The binder covers a surface of a fungal cupin type-1 domain-containing protein where a strand runs into a loop, presenting aromatic side chains and open backbone groups. Neighbouring loops add further aromatic and charged residues. The binder is a helical miniprotein of 69 residues. All structures and binding effects described here are predicted by computation, and none is measured.

Target sequence: MVQVIPEQHILAPTPHVPNSKLPILVYENAIPNASQTTAEAIIQANKWLKGGQWKGYPVVHFHSNTHECYVVLSGNATYELGKSPIDPSEDRDGHKTGLKLQVKRGDVFVLPAGVSHATIEFDDEYEFIGFYPEASPHWDMNYAKENLDEIPDKVAACENVPIPLYDPVYGADGPLPRVWREKR

Starting binder sequence: MKKEIKEFLSGLSEDDVFNVIFYLAAGYRDDDDDFLDAILEGFSDEQIEFIDEIRKEFSYKEFLKIVEE

Each variant is made from the baseline, the best design so far, and compared with it.

The first variant is F18Y/R29N/L64Y. Binder F18 lies against target V59 and Y143 and has a backbone hydrogen bond with Y57, while R29 grazes target Q53 and L64 rests on target F122. Together the mutations are expected to hurt. Y18 adds a hydrogen bond to target K145 and N29 one to the Q53 backbone, but Y64 leaves F122 for target P58. The new bonds apparently do not repay the altered packing.

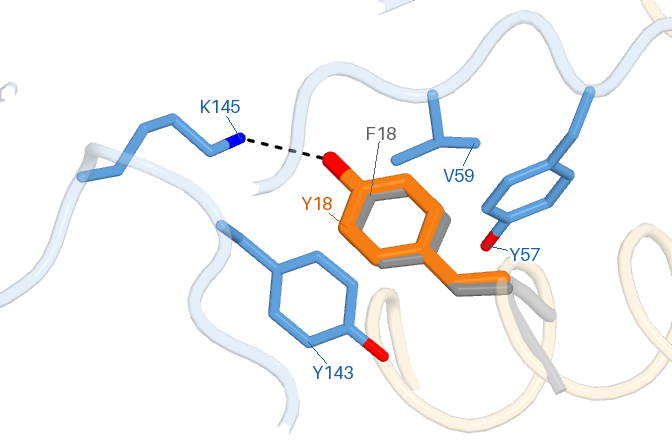
F18Y beside target Y57, V59, Y143 and K145, with the old side chain gray, the new one orange and target residues blue. Each close-up shows one of several predicted models, with close polar atoms joined by dashes; the text follows the consensus of the predictions, so the two can differ.

In F22I/A26H/K61H, the original F22 contacts target W54 and Y57, A26 skims Q53 and W54, and K61 meets F122 and D124. A large loss in binding is expected. H61 gains a hydrogen bond to target D124, yet I22 no longer reaches W54. Lost cover on that tryptophan or extra bulk at position 26 may be responsible.

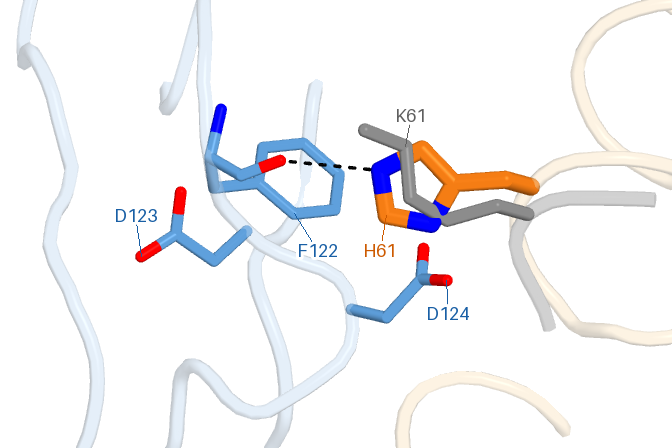
K61H with target F122, D123 and D124.

A25M alters a helix 2 residue whose backbone hydrogen-bonds to that of target K55. This mutation is expected to hurt. Methionine touches target W54, K55 and Y57, but the backbone bond disappears and binder Y60 loses its packing against target G56. The longer side chain probably holds the two backbones apart.

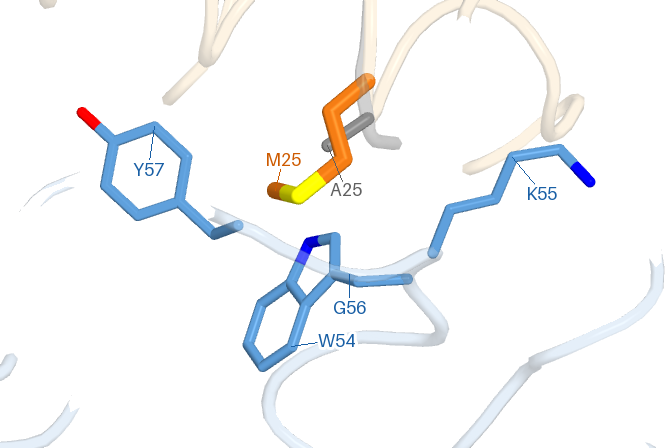
A25M with target W54, K55, G56 and Y57.

F35I replaces a helix 3 ring that leans on target H138 and W139. It is expected to help, and it becomes the baseline. Isoleucine keeps W139 and exchanges H138 for target G51, suggesting that a compact, branched hydrophobic group fits better beside the strand.

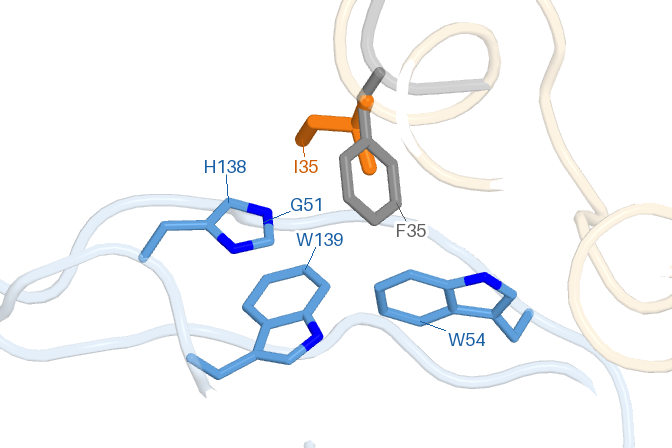
F35I with target G51, W54, H138 and W139.

I5V/A25S/E68Y changes two residues without lasting target contact, I5 and E68, and the alanine bonded to target K55. The combination is expected to help, and all three mutations are carried forward. S25 preserves the backbone bond, Y68 settles on target P58, and binder A26, I35 and I39 close around target W54. V5 stays off the interface. Both the ring against proline and the fuller burial of tryptophan plausibly contribute, though no mutation can be credited alone.

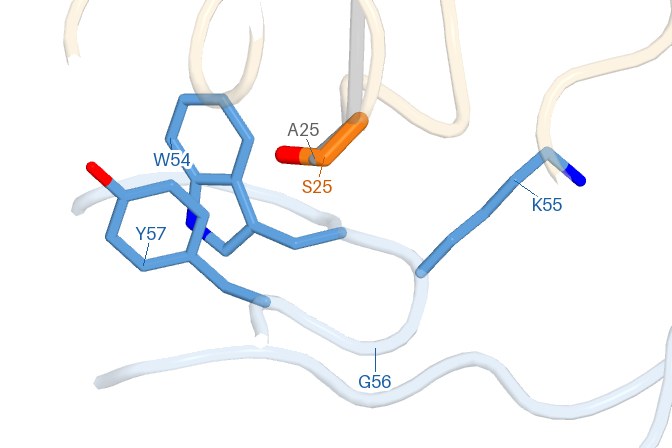
A25S with target W54, K55, G56 and Y57.

N19L affects a helix 2 residue at the fringe of target Y143. Little change is expected, and the baseline stands. Leucine is just as marginal to Y143, and a new contact between binder F22 and target M141 brings no evident benefit.

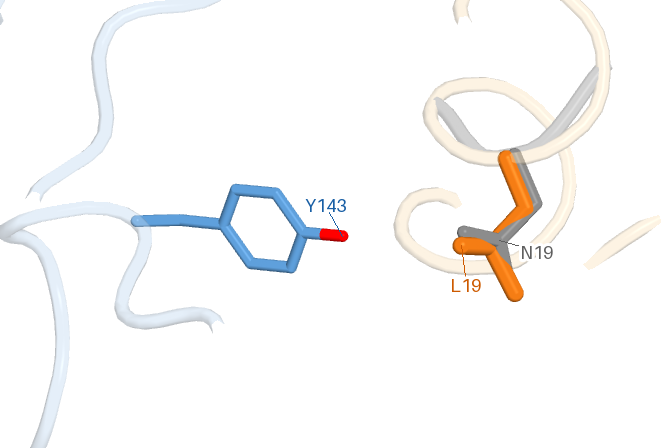
N19L with target Y143.

E14W/S25A/L64Q acts on the salt bridge from E14 to target K145, the serine bonded to target K55, and the leucine on target P58 and F122. It is expected to hurt severely. The binder cannot be placed reliably, so its new contacts are unknown. Since alanine serves at position 25 in the starting design, the lost charge and the lost hydrophobic leucine are the likelier causes.

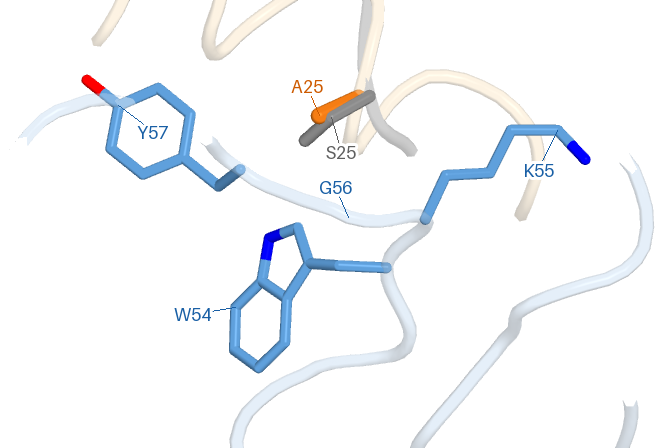
S25A with target W54, K55, G56 and Y57.

I21A/F22W/L64Q changes three hydrophobic residues: I21 on target Y57 and P58, F22 on W54, Y57 and W139, and L64 on P58 and F122. The expected damage is large, and no dependable bound arrangement emerges. Shrinking one side chain, enlarging another and making the third polar may disrupt the nonpolar face.

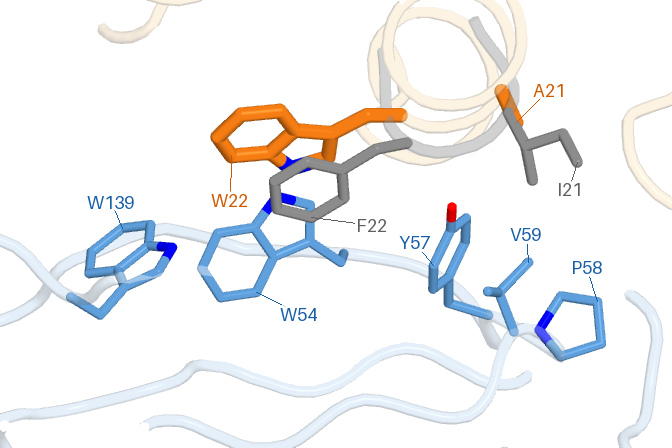
F22W and I21A with target W54, Y57, P58, V59 and W139.

In E14D/L36W/I39V, the acid paired with target K145 is shortened, and two helix 3 residues touching target W54 are resized. This is expected to hurt. D14 scarcely reaches K145, W36 only brushes W54, and binder positions 26, 35 and 39 lose their hold on that ring. Either the broken salt bridge or the loosened cluster could account for the result.

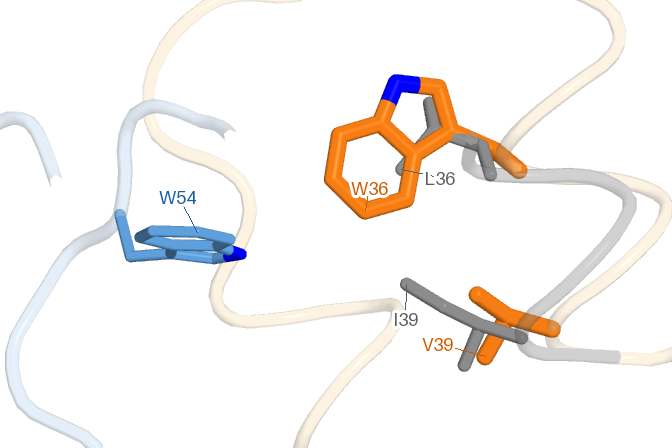
L36W and I39V with target W54.

G11K adds a charge at a helix 1 position with no persistent target contact. The expected effect is neutral, and the mutation is not kept. Lysine likewise finds no partner on the target.

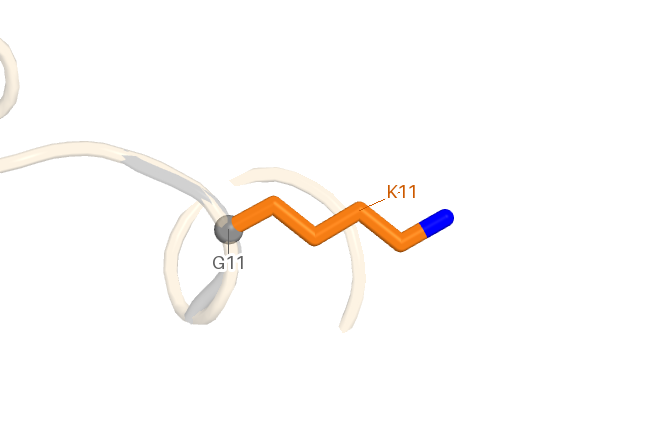
G11K, with no target residue near enough to draw.

D15E/F18Y/V20A involves two residues lying against target Y143, D15 and F18, and the noncontacting V20. Binding is expected to suffer. E15 retains Y143 and Y18 again bonds to target K145, but binder A26, I35 and I39 withdraw from target W54. The added polar bond seems to matter less than the lost packing.

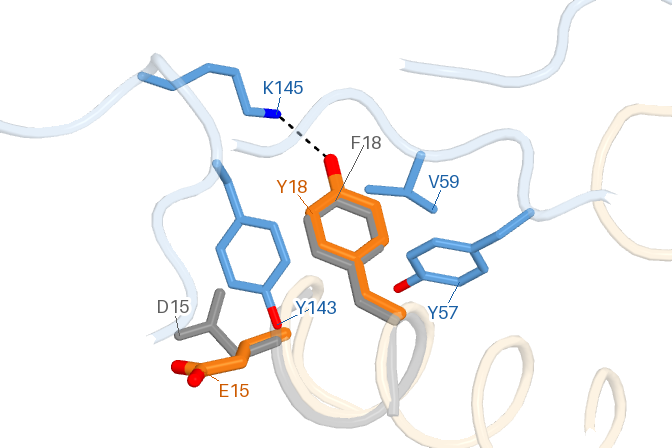
F18Y and D15E with target Y57, V59, Y143 and K145.

F18N/S25A/G27P changes the ring on target V59 and Y143, along with S25 and G27, which pair with the backbone of target K55 and Q53. It is expected neither to help nor to hurt, so the baseline remains. N18 and A25 keep their predecessors' contacts. Proline, which has no amide hydrogen, loses the Q53 bond but touches target E127, perhaps in compensation.

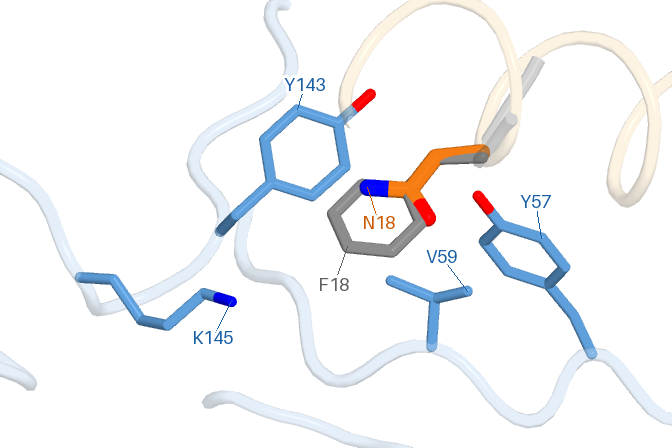
F18N with target Y57, V59, Y143 and K145.

E14D/F22K/S25Q alters the partner of target K145, the ring among target W54, Y57 and W139, and the serine beside target K55. The set is expected to hurt greatly. Q25 keeps the backbone bond and adds contacts, but the salt bridge is gone, K22 touches only Y57, and binder I39 leaves W54. These losses probably outweigh anything glutamine supplies.

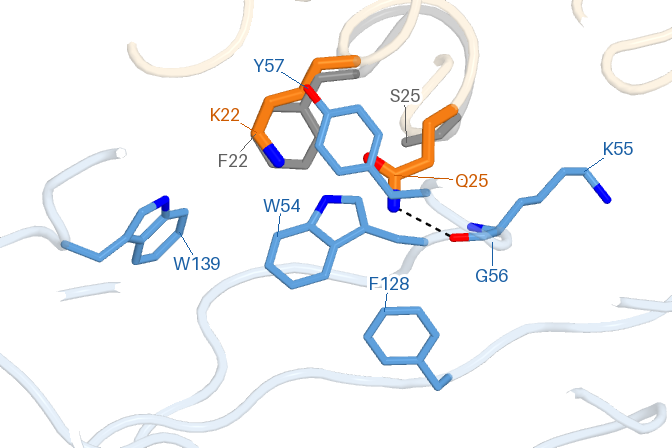
S25Q and F22K with target W54, K55, G56, Y57, F128 and W139.

In A26P/D31R/I35D, both A26 and I35 start against target W54, whereas D31 has no regular partner. A steep decline in binding is expected. P26 makes only glancing contacts, R31 and D35 make no stable ones, and binder I39 also loses W54. The cost of burying a carboxylate beside tryptophan is a likely factor, although proline may also distort the loop.

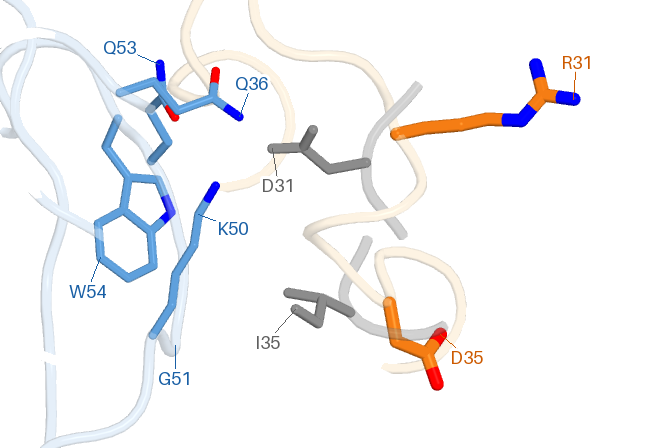
I35D and D31R with target Q36, K50, G51, Q53 and W54.

F18L/A26I/Y68F modifies the residues on target V59 and Y143, on W54, and on P58, respectively. It is expected to hurt badly. F68 still meets P58, but L18 lacks the backbone bond to target Y57, and both I26 and binder I35 lose close contact with W54. Crowding at position 26 and a shifted helix 2 are possible explanations.

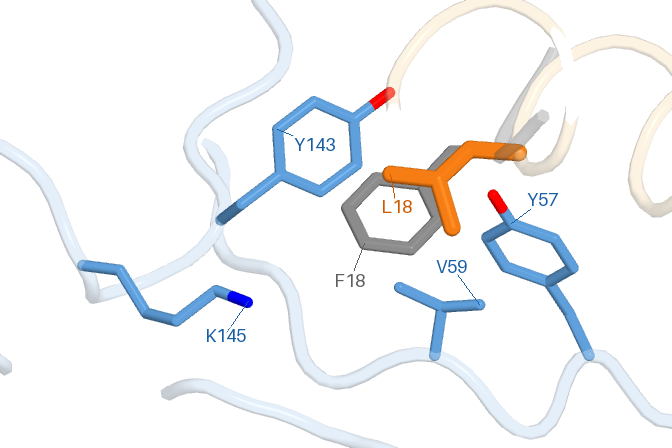
F18L with target Y57, V59, Y143 and K145.

F18N/F22K/Y28P replaces three rings: F18 on target V59 and Y143, F22 on W54, Y57 and W139, and Y28 on Q53. Binding is expected to stay about level, and the variant is not adopted. N18 and P28 preserve the earlier contacts, and K22 here reaches both W54 and Y57. Its aliphatic stem may partly substitute for the ring.

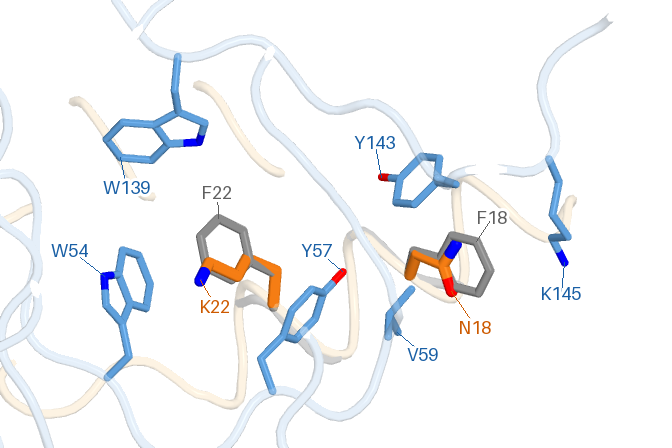
F18N and F22K with target W54, Y57, V59, W139, Y143 and K145.

The best design overall is I5V/A25S/F35I/E68Y. It is predicted to bind far better than the starting design, through a confidently modelled interface.

Final binder sequence: MKKEVKEFLSGLSEDDVFNVIFYLSAGYRDDDDDILDAILEGFSDEQIEFIDEIRKEFSYKEFLKIVYE

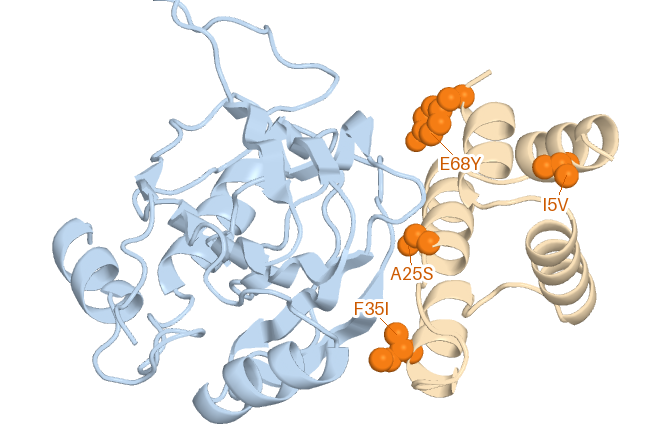
The final complex, with the target pale blue, the binder pale orange and the side chains that differ from the start as orange spheres.

The predictions favor a binder that surrounds target W54 with modestly sized hydrophobic groups: alanine at 26, isoleucine rather than phenylalanine at 35, and L36 and I39. Position 22 should reach both target W54 and Y57, as phenylalanine does and lysine does in one setting. A small residue at 25, serine or alanine, suits the backbone pairing with target K55. At 18, phenylalanine and asparagine both appear acceptable, whereas tyrosine and leucine occur only in poorer combinations.

Around this center, the favored design pairs E14 with target K145, covers target P58 with I21, L64 and Y68, and holds target F122 with Y60, K61 and L64. The predictions disfavor methionine at 25. Less certainly, because the evidence comes from combined mutations, they disfavor bulk or proline at 26, charge at 35, glutamine at 64 and replacement of E14. Extra hydrogen bonds are not expected to rescue a design that uncovers target W54.